# Editing a helical minibinder against a Post-SET domain protein

The target is a Post-SET domain-containing protein from Plasmodiophoridae, and the sequence used here may be just one domain of it.

Target sequence: MSLFADAPAPSIVASDGVRPEPQLFTFRHDSSGKFVAAVAALKTGTTVFEEVGEVRSLPDKYTLQLDDGQHMLCAGPLIFCNHSCEPNCKAQVEYGLVRMVAIKQINAGDPITFDYNTTEWDMASPFDCICGASNCKKRVAGFKNLTPAQKADIDRALMSPFILEKATQPAKQA

The binder is an 82-residue helical minibinder.

Starting design: QEILTPEEQEIEKQRIESTARLEELRGKLEKFKKRGPSPKDIRILEKQLEQAEEKINKANFEAASILMNVFSNLLEERLAQQ

Modelled complex:
């Protein structure tokens, strides 16, 4: 509180009742790199952050898929959210905007995670999963590359509209 | 005094410019709707402008600009496909 108590009062308060929303996440670092973590306990349903981004046609490790050939460039916190096969968040995807929404109670300091298979169909940069969950799928390569049992394990409510649409289409393309 | 500070003047200018751009894009959407596009495209484009307006209202003009760019690029792409 001493830093807060030492802060100078704002010179002008022009806002008539508008208050900045507190940031609910922070960046942390470990031997694997930078990642997003909760600053406090978060309830199910909390929007941890939202992010906007330009849309490009080709994927890379910095993009979130929105549709066939449409990928959102994520220059904010989303690209630092780790994958988990048993995540604590879902990526609520809208075209050019994503919200990271808690799907369970999150403790202060917990990494913010989502299941990349719920947004990516066929990932350009697949990797071996080390999340340690009892239901770990071992490989993160996008929804297309999951076995039928693994696909059934994913709650449809966690899937982006794109993945949900693709997942419900017949196996034979028309 | 009724004179805005330089910072307040800059915010007001950005709000006016962003709002004018938003209204221009709304007009483009109405023109696009007359071409009979898919309901999915209409929902996406409408949502983008709704979100851009929300960012303008919160004085987040950078985010609003990005969303309006996304709208414009998608609209141009869909028009080129028609």
């Amino acid at each position: 509180m001493s830093l807060f108590a030492d802060a100078p009062a704002p010179s002008i308060v022009a806002s008539d009742g508008v208050r900045p929303e507190p940031q609910l996440f922070t960046f942390r670092h470990d031997s694997s790199g930078k990642f997003v973590a909760a600053v406090a306990a978060l309830k199910t349903g909390t929007t941890v952050f939202e992010e906007v981004g330009e849309v490009r046609s080709l994927p890379d490790k910095y993009t979130l898929q929105l549709d066939d050939g449409q990928h959102m460039l994520c220059a904010g916190p989303l690209i630092f959210c780790n994958h988990s096969c048993e995540p604590n968040c879902k990526a609520q995807v809208e075209y050019g905007l994503v919200r990271m929404v808690a799907i369970k109670q999150i403790n202060a300091g917990d990494p913010i995670t989502f299941d990349y298979n719920t947004t990516e169909w066929d990932m350009a940069s697949p990797f071996d999963c080390i999340c340690g969950a009892s239901n770990c799928k071992k490989r993160v390569a996008g929804f297309k590359n999951l076995t039928p049992a693994q696909k059934a394990d994913i709650d449809r409510a966690l899937m982006s509209p794109f993945i949900l649409e693709k997942a419900t289409q017949p196996a034979k393309q028309a | 005094q009724e004179i805005l500070t330089p910072e307040e003047q800059e915010i007001e200018k950005q709000r006016i410019e962003s709002t004018a751009r938003l209204e221009e894009l709304r007009g483009k959407l109405e023109k696009f709707k007359k071409r009979g596009p898919s309901p999915k495209d209409i929902r996406i484009l409408e949502k983008q402008l709704e979100q851009a307006e929300e960012k303008i209202n919160k004085a987040n003009f950078e985010a609003a600009s990005i969303l309006m760019n996304v709208f414009s690029n998608l609209l141009e792409e869909r028009l080129a496909q028609q």

The binding site consists mostly of strands and loops. At its centre are two stretches of the target, E50 to V55 and E94 to R99, where the hydrophobic V52, V55, Y95 and L97 lie among acidic side chains. Target residues V18, E21, D67, Q70 and E165 fill out the site, which the binder meets with its second and third helices.

Each candidate makes one edit to the parent, meaning the best design so far, and is compared with it. All structures and outcomes here come from computational prediction, not from measurements in a lab.

## Candidate 1: I66T

With I66T, in the binder's third helix, computed binding stays about the same. I66 lies against the target's V52, G53 and E54, and threonine reaches the same residues. Elsewhere, the salt bridge from binder K47 to target E94 drops out, at no clear net cost.

Threonine is smaller and more polar than isoleucine, but both branch at the beta carbon, right next to the backbone. That shared shape may be what lets it stand in. The parent keeps I66.

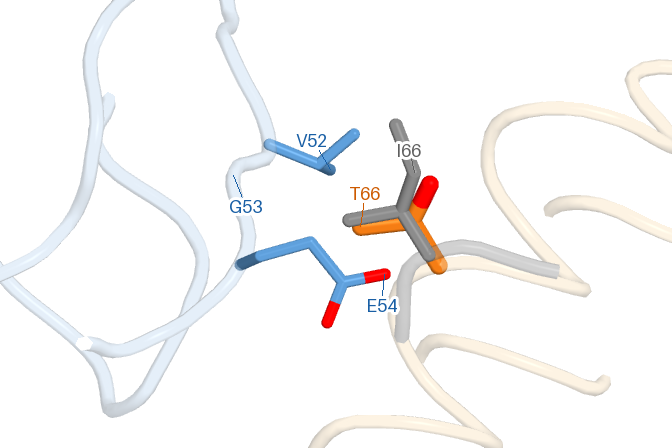
Binder edit I66T beside target V52, G53 and E54, with the old side chain in gray, the new one in orange and the target's residues in blue. The close-ups each come from a single predicted structure, whose polar contacts are dashed; only those that persist from model to model count as bonds in the text.

## Candidate 2: L74V

L74V, farther along the third helix, is predicted to weaken binding sharply. In the parent, L74 rests against the target's Y95. With valine, the model can no longer place the binder with confidence, so there are no new contacts to interpret.

Valine is also hydrophobic, but it is shorter and less comfortable in a helix. A reasonable inference is that this position needs leucine's reach to cover the tyrosine ring. The edit is dropped.

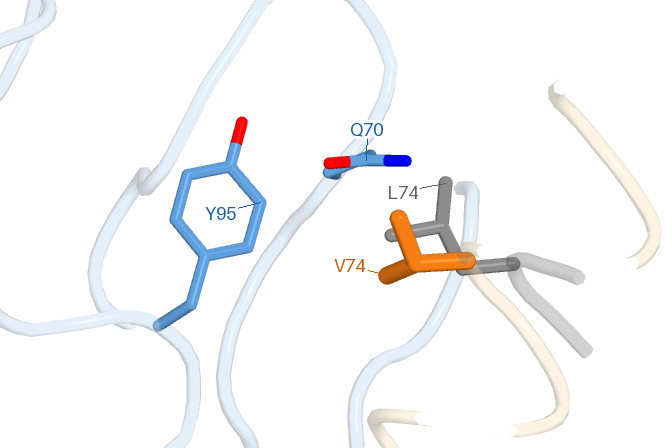
L74V on the binder, shown with target Q70 and Y95.

## Candidate 3: K40P

Computed binding goes down with K40P, near the start of the second helix. The parent's lysine forms salt bridges with the target's D67 and E165, while the proline version has no reliable predicted placement on the target.

Proline removes the positive charge that suits this acidic spot, and it also constrains the backbone. Losing the salt bridges is the likelier explanation, though this edit cannot separate the two effects. K40 stays.

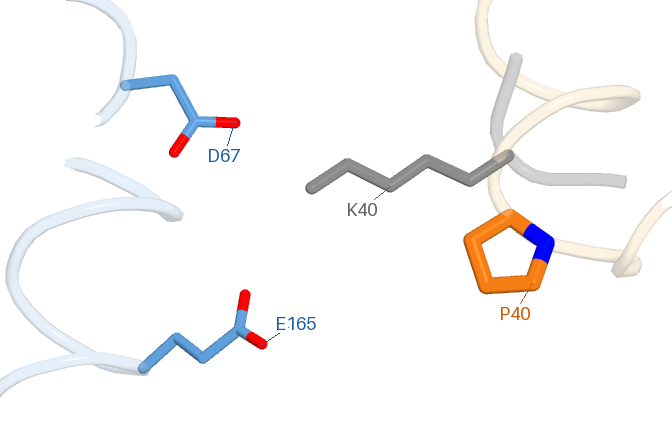
K40P on the binder, with target D67 and E165.

## Candidate 4: Q48L

Q48L, in the second helix, is predicted to strengthen binding. The partner is the same before and after: both glutamine and leucine sit against the target's Y95.

What changes is the chemistry of the contact. Glutamine brings a polar amide to the aromatic ring, whereas leucine offers a nonpolar surface that is probably more favorable to bury there. It joins binder I44, V70 and L74 in a hydrophobic group around the tyrosine. This candidate becomes the parent.

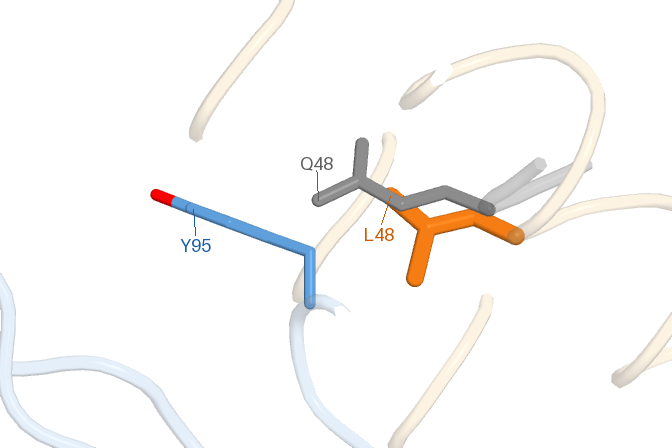
Binder edit Q48L next to target Y95.

## Candidate 5: I66T

I66T returns, now on the parent carrying L48, and computed binding hardly moves. Threonine stays in contact with the target's V52 and G53, but this time it lets go of E54, which isoleucine also touches.

The smaller side chain apparently covers enough of the patch even so. It brings no advantage, and the parent is unchanged.

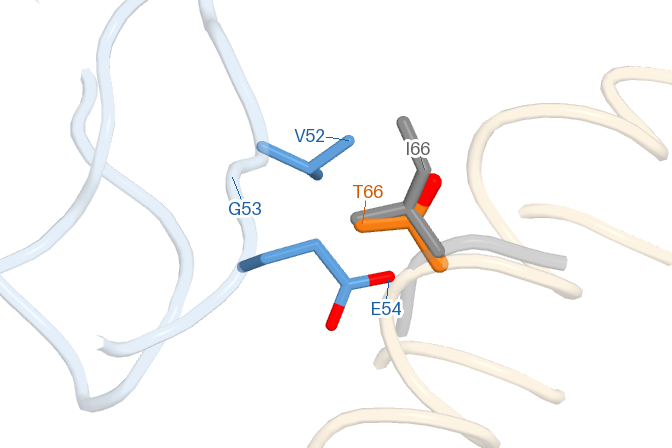
I66T in the binder carrying L48, with target V52, G53 and E54.

## Candidate 6: Q51F

Computed binding goes up when the second helix takes Q51F. In the parent, Q51 touches the target's L97 and makes a hydrogen bond to R99. Phenylalanine gives up that bond, keeps L97 and extends to the target's E94. Meanwhile, binder K47 loses its close packing with E94.

A broad ring can cover both a leucine and the nonpolar stem of a glutamate, and that burial seems to be worth more than the lost hydrogen bond. F51 is carried forward alongside L48.

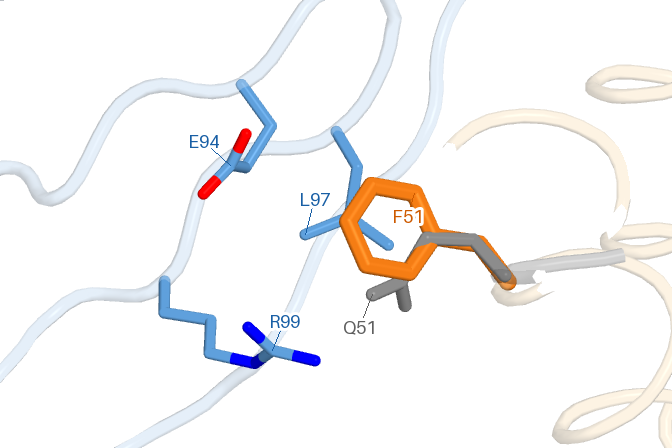
Q51F on the binder, among target E94, L97 and R99.

## Candidate 7: I66T

On the parent with L48 and F51, I66T leaves predicted binding essentially level. Threonine contacts the target's V52, G53 and E54, just as isoleucine does.

The agreement across different parents suggests that tolerance of threonine belongs to this local patch and does not depend on the changes in the second helix. I66 is retained.

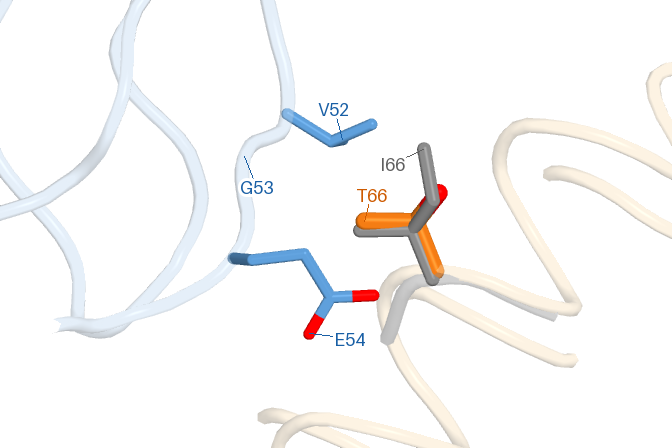
I66T in the binder carrying L48 and F51, with target V52, G53 and E54.

## Candidate 8: S65A

S65A, in the third helix, makes no real difference to computed binding. Although the position is next door to binder I66, neither serine nor alanine makes lasting contact with the target.

Alanine generally favors a helix more than serine does, but any such benefit does not show up here. The edit is not kept.

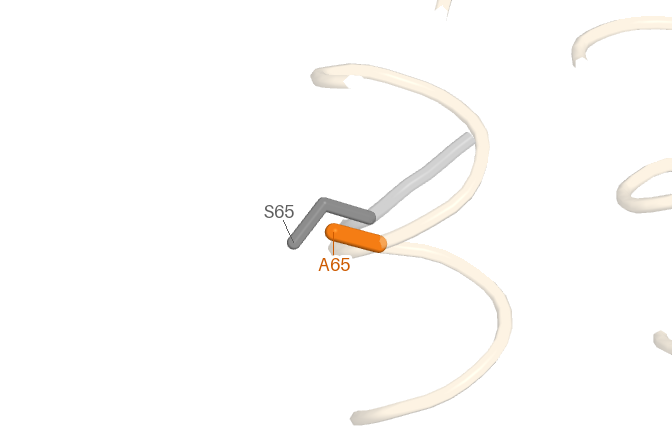
S65A on the binder, with no target residue close enough to be drawn.

## Candidate 9: E50K

Changing the binder's second helix with E50K is predicted to strengthen binding. Neither the old glutamate nor the new lysine consistently touches the target, so direct contacts do not explain the gain.

One possibility is longer-range electrostatics. The site is rich in acidic residues, including the target's own E50, E54 and E94, and swapping a negative charge for a positive one could make the binder a better match. The new parent carries L48, K50 and F51.

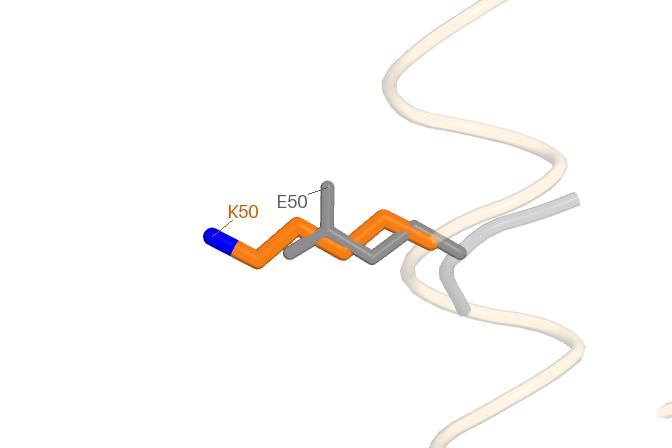
Binder edit E50K, with no target residue near enough to appear.

## Candidate 10: E54D

Computed binding holds steady with E54D, in the binder's second helix. The glutamate only grazes the target's R99, and the shorter aspartate has no regular partner on the target. Elsewhere, binder V70 picks up a contact with the target's E54.

The negative charge is preserved and the lost contact is marginal, which probably explains the flat result. The parent keeps its glutamate.

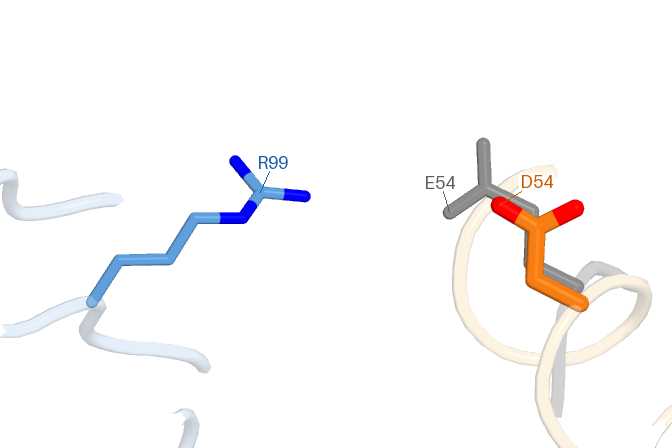
E54D on the binder, shown with target R99.

## Candidate 11: E8L

E8L, in the first helix, leaves computed binding where it was. Position 8 has no persistent contact with the target as either glutamate or leucine.

A hydrophobic side chain presumably needs a surface to cover before it can help, and this one finds none. The result also shows that removing an acidic residue from the binder is no guarantee of a gain. E8 remains.

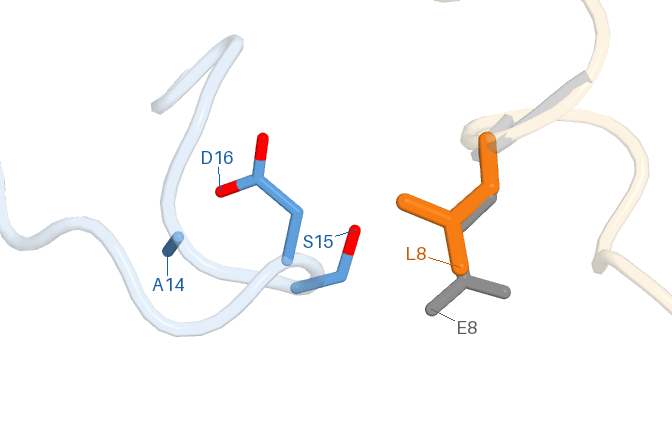
Binder edit E8L, with target A14, S15 and D16.

## Candidate 12: I66L

With I66L in the third helix, computed binding goes down steeply. Leucine still touches the target's V52, G53 and E54, but the binder settles into a different position, and its N69 loses the hydrogen bond to target E54.

Leucine and isoleucine are isomers, so size and hydrophobicity are unlikely to be the issue. Leucine branches one carbon farther from the backbone, while the tolerated threonine shares isoleucine's beta branch. The patch around the target's G53 seems to need that shape to seat the helix. The edit is discarded.

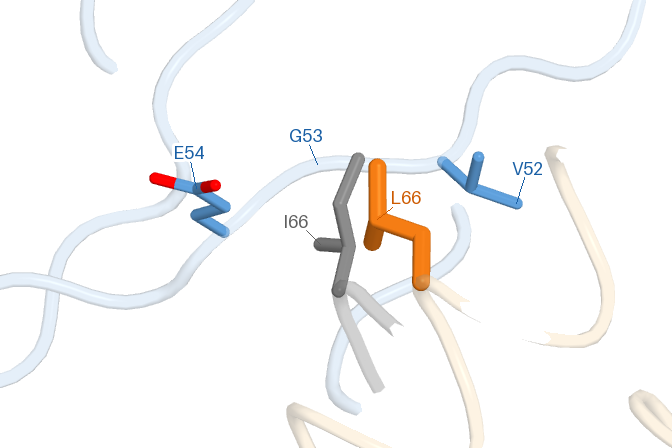
I66L on the binder, against target V52, G53 and E54.

## Candidate 13: I11L

The same swap in the first helix, I11L, has no appreciable effect on predicted binding. Neither residue stays in contact with the target. The binder's modelled position does move, but the contacts offer no reason why.

Branching seems to matter much less here than at position 66, probably because the side chain has no target surface to fit. The parent keeps I11.

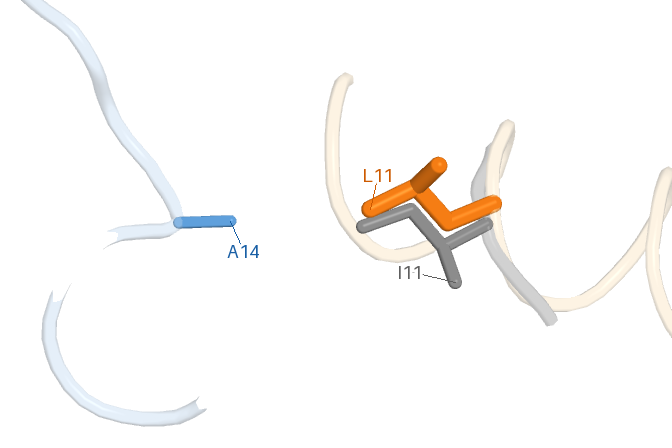
I11L near target A14, with the old binder overlaid on the new pose.

## Candidate 14: R78E

R78E, toward the end of the third helix, is predicted to weaken binding. The arginine makes only a glancing contact with the target's Q70, and glutamate loses even that. The salt bridge between binder K40 and target E165 also disappears.

So light a touch on Q70 is unlikely to account for the decline alone. The new negative charge may be unwelcome at this end of the site, where the target carries D67 and E165, and may disturb the pairing with K40. R78 stays.

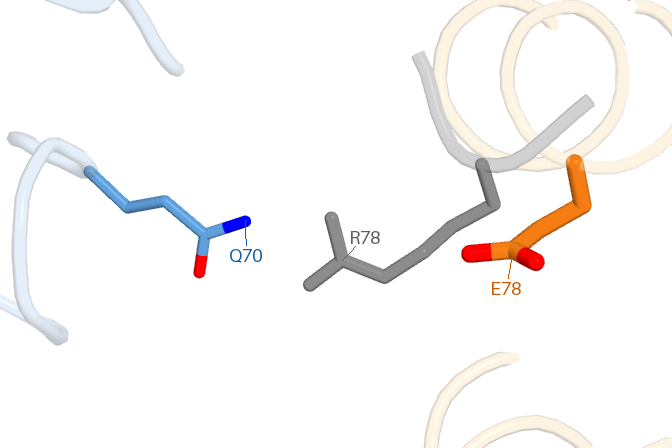
Binder edit R78E beside target Q70.

## Candidate 15: A59G

Computed binding is about unchanged by A59G, in the loop between the second and third helices. Alanine just brushes the target's V18, and glycine, which has no side chain, gives up that contact.

The methyl group appears to contribute little, and the loop seems to accept the extra flexibility. The edit is not carried forward.

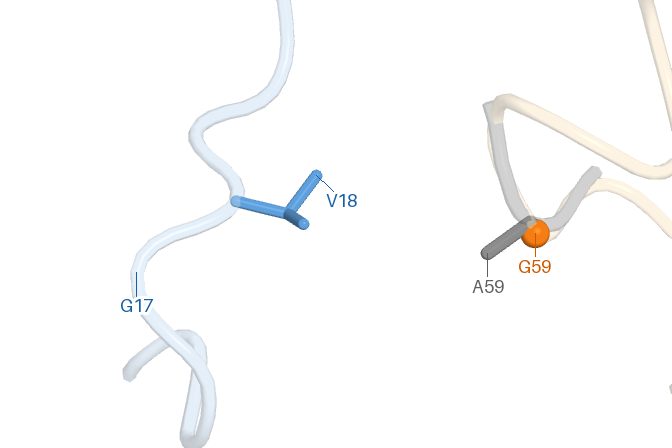
A59G in the binder's loop, with target G17 and V18.

## Candidate 16: I11V

I11V, back in the first helix, neither raises nor lowers computed binding noticeably. Isoleucine has no settled contact with the target, while valine is modelled against the target's D16.

A small nonpolar side chain has little to offer a charged aspartate, which may be why the new contact brings no gain. Isoleucine, leucine and valine all fare alike at this position, and the parent stands.

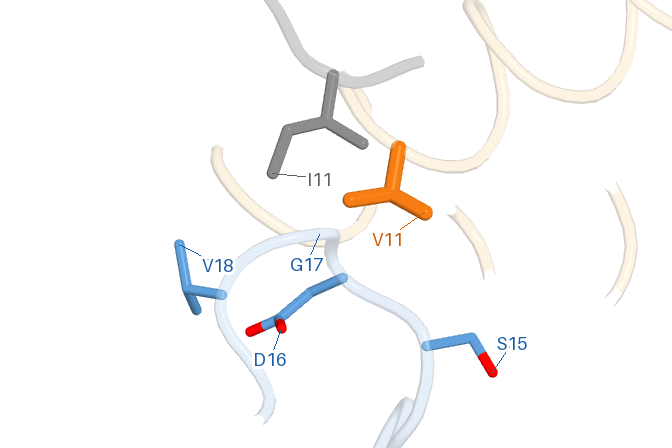
I11V on the binder, near target S15, D16, G17 and V18.

## Candidate 17: I66S

I66S, in the third helix, is predicted to weaken binding by a large margin. Where isoleucine spans the target's V52, G53 and E54, serine reaches only V52. The binder moves on the target, its N69 loses the hydrogen bond to target E54, and its V70 comes away from target V55.

Serine is threonine minus a methyl group, so the hydroxyl they share is unlikely to be the problem. The two beta-branched residues hold the interface, and both leucine and serine unsettle it. That pattern points to bulk close to the backbone as the requirement. I66 is kept.

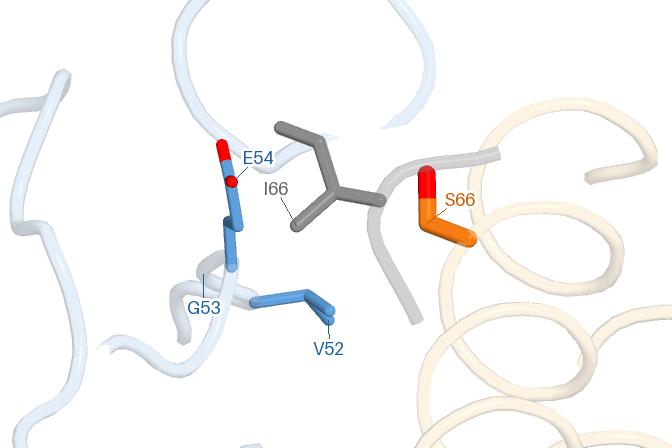
Binder edit I66S, with target V52, G53 and E54.

## Candidate 18: A59H

A59H, in the loop before the third helix, gives much the same computed binding as the parent. Histidine makes fuller contact with the target's V18 than alanine does, and binder V70 gains a contact with target E54.

Neither translates into an improvement. Since glycine, alanine and histidine are all comparable here, this edge of the interface seems to carry little weight. The edit is left out.

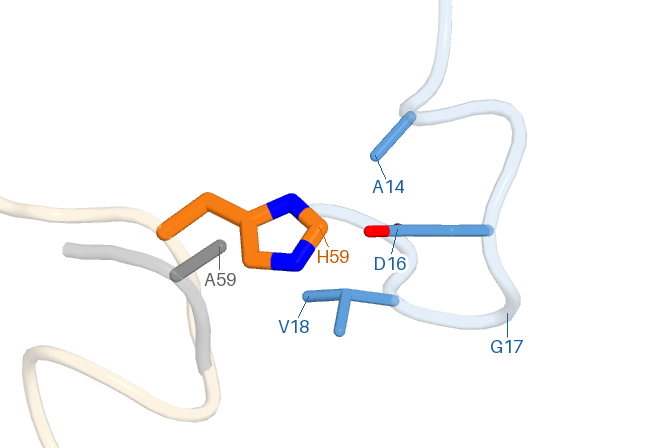
A59H on the binder, shown with target A14, D16, G17 and V18.

## The final design

The best design is candidate 9, which combines Q48L, E50K and Q51F, all in the second helix. Its computed binding is far stronger than the starting design's, and its interface is predicted with confidence.

Final design: QEILTPEEQEIEKQRIESTARLEELRGKLEKFKKRGPSPKDIRILEKLLKFAEEKINKANFEAASILMNVFSNLLEERLAQQ

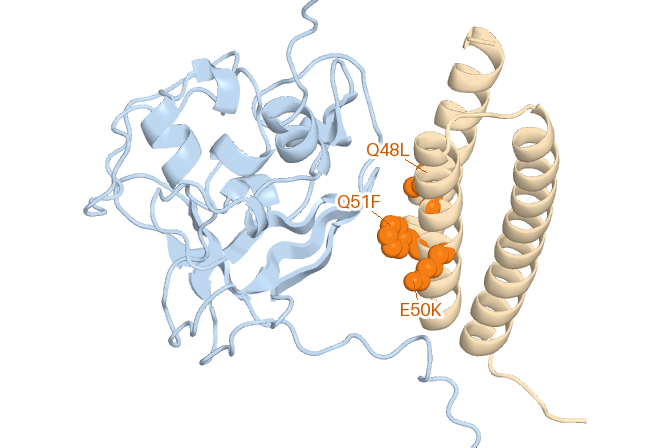
The whole final complex, with the target in pale blue, the binder in pale orange and the side chains that differ from the start as orange spheres.

## What this target wants from a binder

The predictions favor nonpolar cover for the target's Y95, supplied by binder I44, L48, V70 and L74. Leucine does better than glutamine at 48 and far better than valine at 74. At binder position 51, they favor phenylalanine lying across target E94 and L97, even at the cost of a hydrogen bond.

Over the target's V52, G53 and E54, the preference appears to be for shape. Binder position 66 does well with beta-branched isoleucine or threonine, and poorly with leucine or serine. Beside it, binder L67 rests on target V52 and binder N69 hydrogen-bonds to target E54, a bond lost with both unfavorable substitutions.

Around this core, the models favor positive charge. Binder K40 pairs with target D67 and E165, K47 with E94, K55 with E50, and K58 with E21, though only K40 among these is tested by an edit. Lysine also beats glutamate at binder position 50, without a direct contact.

The predictions argue against proline at binder position 40, glutamate at 78, a shorter side chain at 74 and loss of the beta branch at 66. The substitutions tried at binder positions 8, 11, 54, 59 and 65 make little difference to computed binding.